# Minibinder variants against a bacterial PilZ domain-containing protein

Target sequence: MAKKTVLTSAELAYINELVNGSPVESGELRSGFRVDGGEKANGLLLQLAAKANLTLEAELEDYCMSFPLQLNQDEFQAIQLQLAPPTIYERGPVLRAWRLHLDEPLPLLSNDGSETALSVHELSPNGLLVDTGPKRKAPKHLHLRLALPGEASLEIDAHRIRDAAGGMTAYEVEYPQDRDAERIRSYLYEQHQRLHPELQPELPTETLADTPEHS

Starting binder: GIIFREIEGDEEFVVDLDGNIADVTEYDKKLGFKLRLHVEMFEGPPTNEEILLIVEIHNYYRNLWLAKLRQ

Structure prediction before any mutation:
Amino acid sequence: MAKKTVLTSAELAYINELVNGSPVESGELRSGFRVDGGEKANGLLLQLAAKANLTLEAELEDYCMSFPLQLNQDEFQAIQLQLAPPTIYERGPVLRAWRLHLDEPLPLLSNDGSETALSVHELSPNGLLVDTGPKRKAPKHLHLRLALPGEASLEIDAHRIRDAAGGMTAYEVEYPQDRDAERIRSYLYEQHQRLHPELQPELPTETLADTPEHS
Amino acid sequence: GIIFREIEGDEEFVVDLDGNIADVTEYDKKLGFKLRLHVEMFEGPPTNEEILLIVEIHNYYRNLWLAKLRQ
């Protein structure tokens, strides 16, 4: 372990000027971290994002949430980092993705949108617990669509892992479209907030409200 | 805290709010709840300018969440 002074006071002041560019009072409120110090400051943020993955982790008593940070442009073409929907993990001896139990199972649809006899009773970012109906052999592979409430269905590719209790079957799932994987994480996050509102670190939101005095 | 990790490296460390390197375990115990910015570098270590930017990104989200906790 090395003792090291990383930056001088002048270097710190300079970077703070690069980071704190645009006035918020202009009514241009955004939910993400913004660099608004001209071409040099934007270049530094773009350079960093090209060299690294940035992930914000929030730990609470029973859960850990891991938010990817992504570059986005707002409607005014400003570059900013925003939190993407998180993966939720249960804290324990082994890190494990949180599994949503669905009181109302989600239907699996054929590729033409018609309902199949299959339904999802548990959902995680990479797993499904599927009810294949009475007397039905669980297929080894699924290429179907998953219907999320209030949204267009999304494509899934899944393969069978094991039989599970209650005549259900566990599948490992992939989402061919990356945006659909993000939709699943968003859905799981929304459901987690509904089920455990007292345990959530809230996502930062844009406000006109004051920053805390000590910051 | 901020945790730096090189993809092929084995070490993690925390950069505290003043930019000093600290042990991850000690920093986590001080906060009571834990907010960490993980920086996984694809190529080489970050420059000093990049470290400062990383600290500001961390501080931005930390301050937003602290403000939420006061509500």

Every structure and outcome here is a computational prediction, not a laboratory measurement.

## 1. Glu6Lys + Asn63Asp

Neither Glu6, on the binder's first strand, nor Asn63, on its helix, touches the target consistently. The predicted verdict on binding is an improvement, and this variant becomes the working design.

Asp63 packs on target Pro23, while Lys6 has no steady partner. Binder Phe13, Ile51 and Val55 gain contacts with target Val6, Ile15 and Leu18, though binder Arg36 loses its salt bridge to target Glu57. The added hydrophobic packing may explain the gain, but neither mutation can be credited alone.

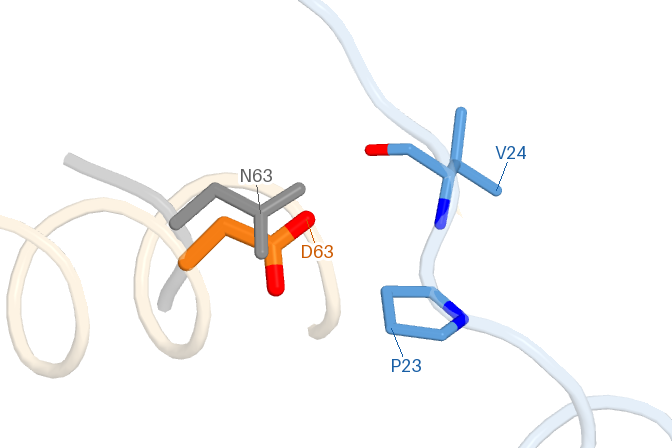
Asn63Asp near target Pro23 and Val24, with the old binder laid onto the new pose, the old side chain gray, the new one orange and target residues blue. Throughout, dashed lines are the polar contacts of just the one model drawn; a bond that most other predictions lack is treated as absent in the text.

## 2. Ile7Lys + Phe42Lys

Binder Ile7 has no steady contact; loop residue Phe42 shares a backbone hydrogen bond with target Lys51 and packs on Lys51, Ala52 and Asn53. Predicted binding moves neither up nor down, so the working design stands.

Lys7 stays unengaged. Lys42 keeps everything but the Asn53 packing, suggesting that the aromatic ring is dispensable.

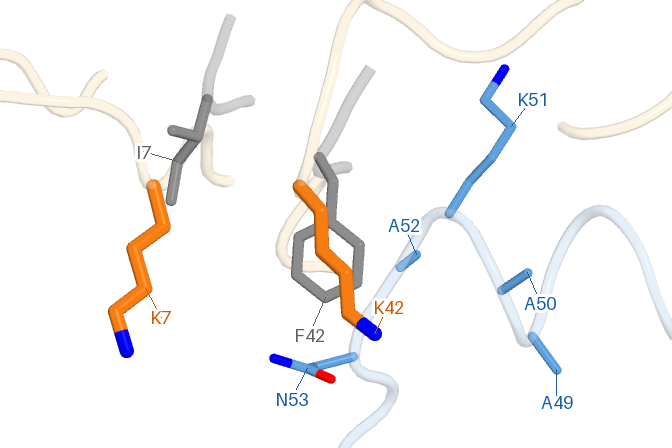
Ile7Lys + Phe42Lys, with target Ala49 through Asn53.

## 3. Glu26Tyr + Glu56Arg

Glu26, on the binder's third strand, has no steady contact, and helical Glu56 packs on target Phe33. This variant is expected to bind more avidly than the working design, and replaces it.

Tyr26 finds no partner and Arg56 still packs on Phe33, but the pose shifts. Binder Ile3 now reaches target Leu7, and binder Phe4 reaches Leu12 and Asn16, while some contacts elsewhere disappear. Shedding negative charge may suit this acidic target, although the mutations' effects cannot be separated.

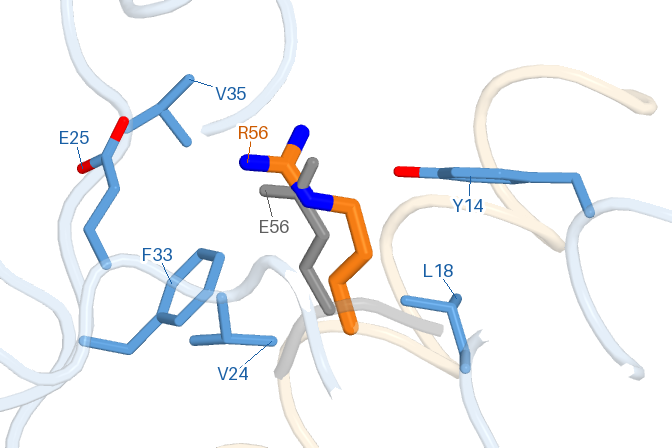
Glu56Arg, with the old binder laid onto the new pose, and target Tyr14, Leu18, Val24, Glu25, Phe33 and Val35.

## 4. Ile57Met + Lys68Phe

On the binder's helix, Ile57 rests against target Phe33 and Leu81, and Lys68 against Gln200 and Pro201. The modelled grip is about the same, and neither mutation is kept.

Met57 adds target Leu54, and Phe68 adds Glu198 and Leu199. Binder Trp65 loses target Leu56 and Leu83, possibly offsetting those gains.

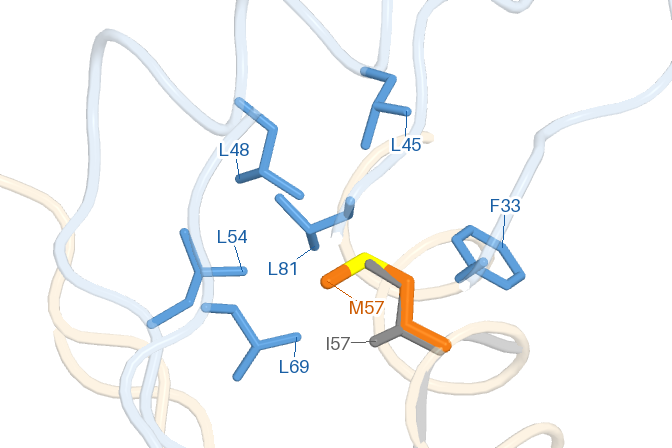
Ile57Met among target Phe33, Leu45, Leu48, Leu54, Leu69 and Leu81.

## 5. Glu40Asp + Ile57Ser

Binder Glu40 pairs with target Asn53 through the backbone; Ile57 packs on target Phe33 and Leu81. The pair is neutral for predicted binding and is set aside.

Asp40 preserves the backbone bond. The smaller Ser57 loses Leu81, but binder Tyr61 gains packing and a hydrogen bond with target Phe33, which may compensate.

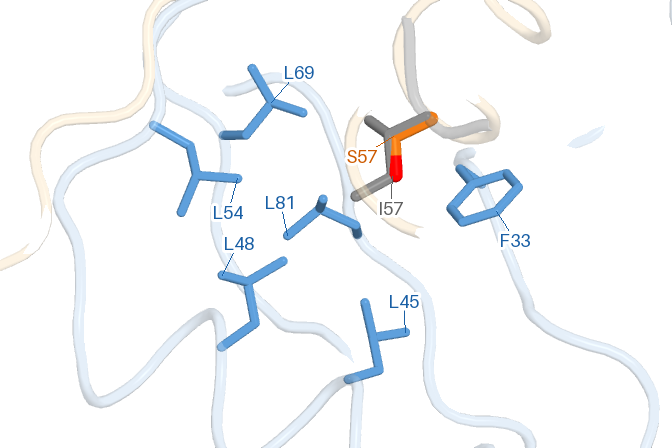
Ile57Ser with target Phe33, Leu81 and neighboring leucines.

## 6. Ile3Lys + Lys6Pro

In the working design, Ile3 packs on target Leu7, while Lys6 hydrogen-bonds to target Asn16 and packs on Asn16 and Val19. The computed verdict is steady binding, and the working design stays.

Both positions disengage, and binder Phe4 loses target Ile15 and Val19. The first strand's contacts apparently contribute less than their extent suggests.

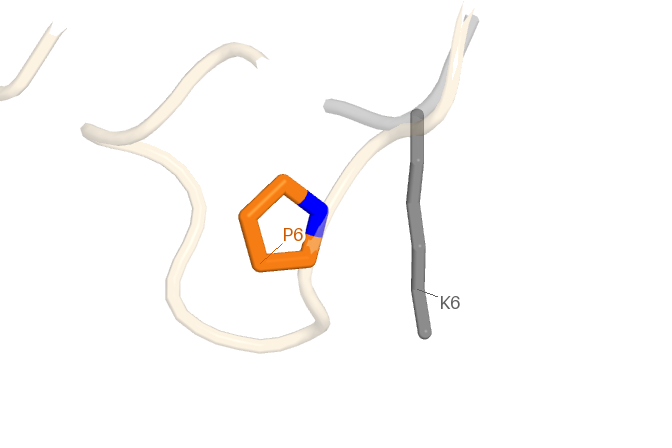
Lys6Pro, with the old binder laid onto the new pose and no target residue near enough to draw.

## 7. Glu40Asp + Glu50Ala

Binder Glu40 makes its backbone bond to target Asn53; helical Glu50 packs on target Leu48 and forms a salt bridge with Lys51. Predicted binding shifts in neither direction, and the variant is dropped.

Asp40 again keeps the bond, whereas Ala50 loses both interactions. The salt bridge seems expendable, perhaps because water competes for these charges.

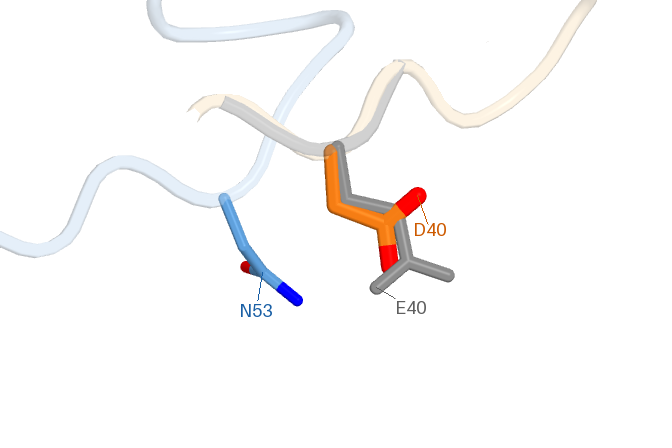
Glu40Asp beside target Asn53.

## 8. Phe4Met + His38Ser

Binder Phe4 lies against target Leu12, Ile15, Asn16 and Val19; His38, on the fourth strand, bonds to the backbone of target Thr55. The variant is expected to bind about as avidly as the working design, which is retained.

Met4 has no steady contact, again suggesting that the first strand is secondary. Ser38 keeps the backbone bond, which needs no particular side chain.

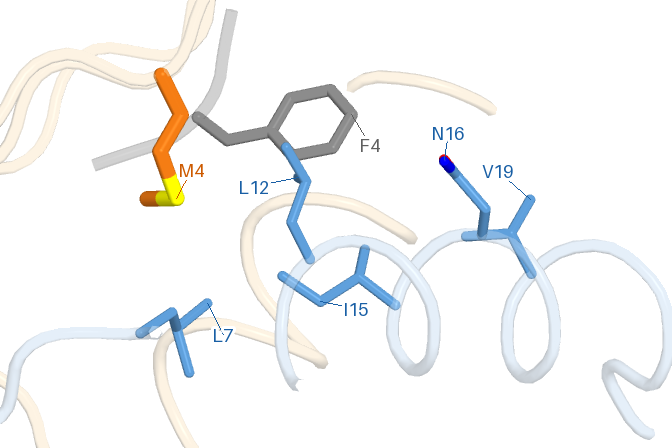
Phe4Met with target Leu7, Leu12, Ile15, Asn16 and Val19.

## 9. Leu17Glu + Tyr61Trp

Binder Leu17 grazes target Thr5. Helical Tyr61 packs on target Leu56 and Leu83 and hydrogen-bonds to the Leu81 backbone. The predicted grip hardly changes, so neither mutation carries forward.

Glu17 has no steady contact. Trp61 loses the hydrogen bond but keeps both packing partners and adds target Gly32, so aromatic bulk may matter more than the hydroxyl.

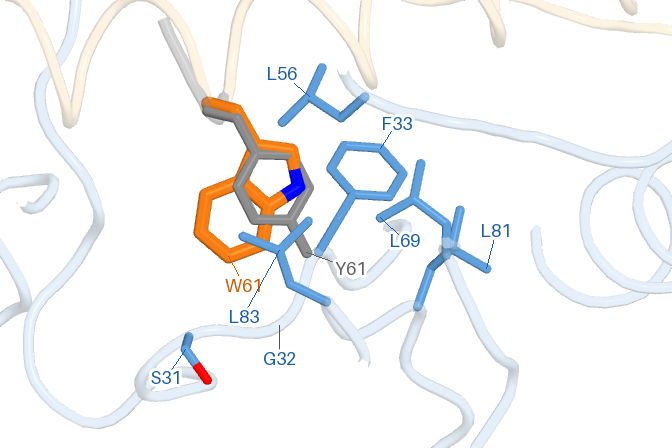
Tyr61Trp among target Ser31, Gly32, Phe33, Leu56, Leu69, Leu81 and Leu83.

## 10. Glu8Tyr + Lys34Tyr

Binder Glu8 only brushes target Asn20, while Lys34 packs on target Glu59 and bonds to its backbone. The computed effect on binding is neutral, and the pair is not adopted.

Tyr8 reaches target Val19. Tyr34 keeps both Glu59 interactions, suggesting that positive charge is unnecessary there.

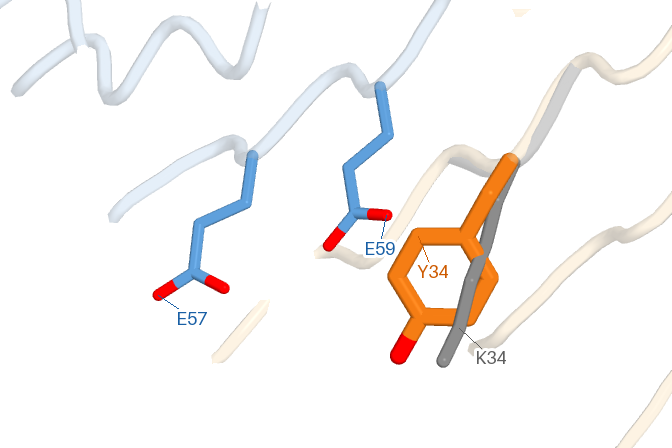
Lys34Tyr beside target Glu57 and Glu59.

## 11. Glu8Pro + Leu17Ile

Binder Glu8 and Leu17 lightly touch target Asn20 and Thr5, respectively. Predicted binding holds steady, leaving the working design in place.

Pro8 loses its slight contact and Ile17 still skims Thr5. Both positions look too peripheral to matter much.

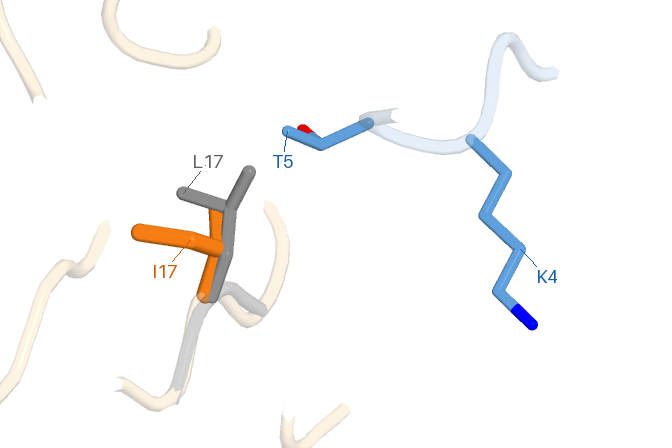
Leu17Ile near target Lys4 and Thr5.

## 12. Leu35Ser + Arg36His

On the binder's fourth strand, Leu35 packs on target Leu56 and Ala58; Arg36 meets target Glu57 through packing, a backbone bond and a salt bridge. Modelled binding trends neither way, and the variant is left behind.

Ser35 merely grazes Glu57, and His36 keeps only the backbone bond. Strand pairing may suffice here, perhaps helped by new contacts between binder Tyr61 and target Phe33.

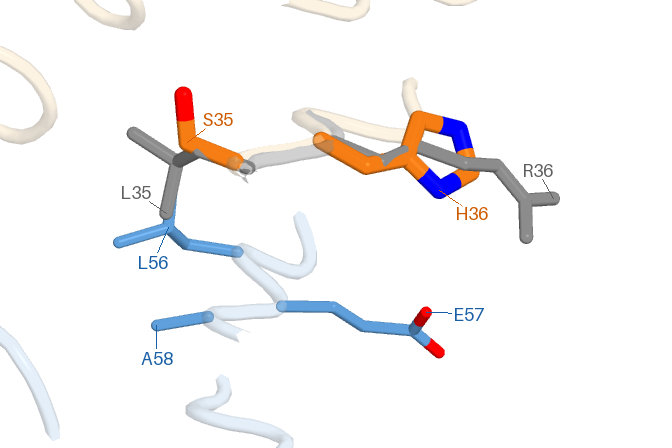
Leu35Ser + Arg36His opposite target Leu56, Glu57 and Ala58.

## 13. Phe42Pro + Ile57Gln

Binder Phe42 covers target Lys51 through Asn53, with a backbone bond to Lys51; Ile57 touches target Phe33 and Leu81. Predicted affinity roughly matches that of the working design, which remains.

Pro42, lacking an amide hydrogen, loses the bond and packs only on Lys51. Gln57 switches to target Leu45. The contacts do not explain why these losses cost so little.

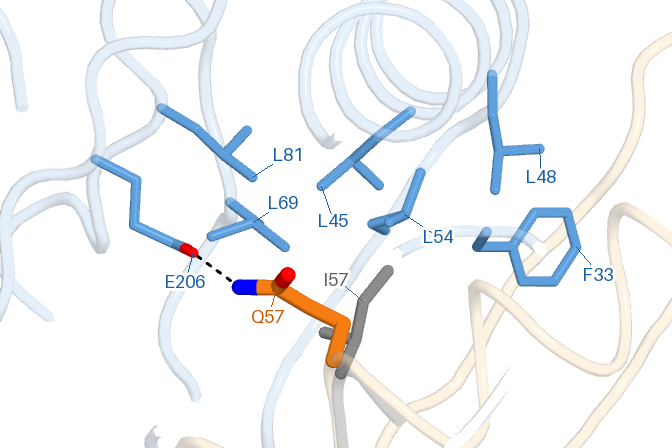
Ile57Gln with target Phe33, Leu45, Leu48, Leu54, Leu69, Leu81 and Glu206.

## 14. Arg5Met + Ala67Lys

Neither Arg5, on the binder's first strand, nor Ala67, late in its helix, has a steady target partner. The grip is predicted to stay about the same, and both mutations are discarded.

Neither replacement engages the target, which probably explains the result.

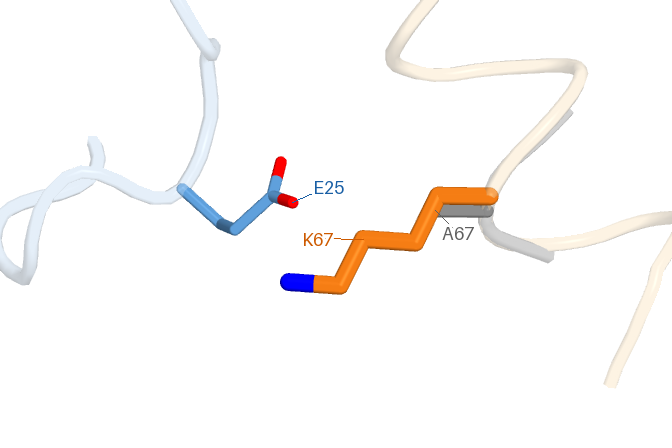
Ala67Lys near target Glu25.

## 15. Phe42Glu + Arg56Lys

Binder Phe42 packs along target Lys51 through Asn53 and bonds to the Lys51 backbone; Arg56 packs on target Phe33. The pair is neutral for predicted binding and is not kept.

Glu42 retains the bond and packing at Lys51 without forming a salt bridge. Lys56 keeps Phe33, adds target Tyr14 and Leu18, and hydrogen-bonds to Tyr14. These gains may simply balance the packing lost at position 42.

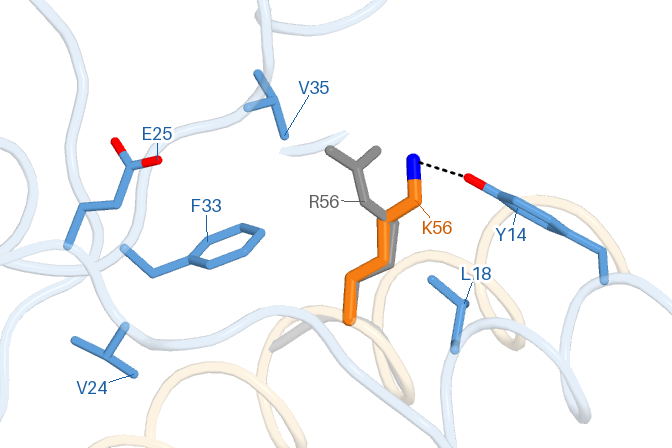
Arg56Lys with target Tyr14, Leu18, Val24, Glu25, Phe33 and Val35.

## What the predictions favor

The best design is variant 3, carrying Glu6Lys + Glu26Tyr + Glu56Arg + Asn63Asp. Its predicted binding is far better than the starting binder's, and its interface is modelled with confidence.

Final binder: GIIFRKIEGDEEFVVDLDGNIADVTYYDKKLGFKLRLHVEMFEGPPTNEEILLIVRIHNYYRDLWLAKLRQ

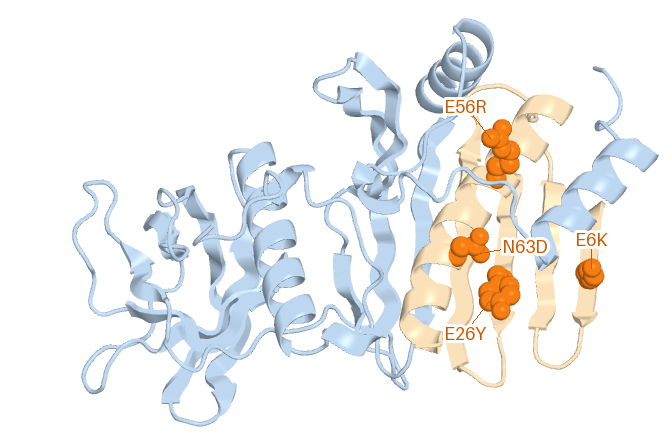
The final complex, with the target pale blue, the binder pale orange and side chains that differ from the start as orange spheres.

The predictions favor a binder strand, positions 34 to 40, paired with target Asn53 through Glu59. Backbone bonding appears to matter more than side-chain identity, and the adjoining position 42 accepts lysine, glutamate or proline.

Alongside it, they favor a helix with a hydrophobic face. Binder Leu53 meets target Phe33, Leu44, Leu45 and Leu48, while Leu52 and Val55 meet Ile15. Large aromatics follow: binder Tyr60 on target Gly32 and Phe33, Tyr61 (or tryptophan) on Leu56 and Leu83, and Trp65 on Leu56, Phe67 and Pro201. Apart from position 61, these were never mutated, so their importance is inferred from contacts. Position 56 accepts either arginine or lysine, and position 57 tolerates even polar residues.

No variant is predicted to bind worse than its working design, so cautions are tentative. Avoid restoring glutamate at binder positions 6, 26 and 56, since both gains accompanied glutamate removal, but do not expect added positive charge or extra peripheral contacts to help automatically. Avoid stacking the tolerated contact losses too, as they may add up.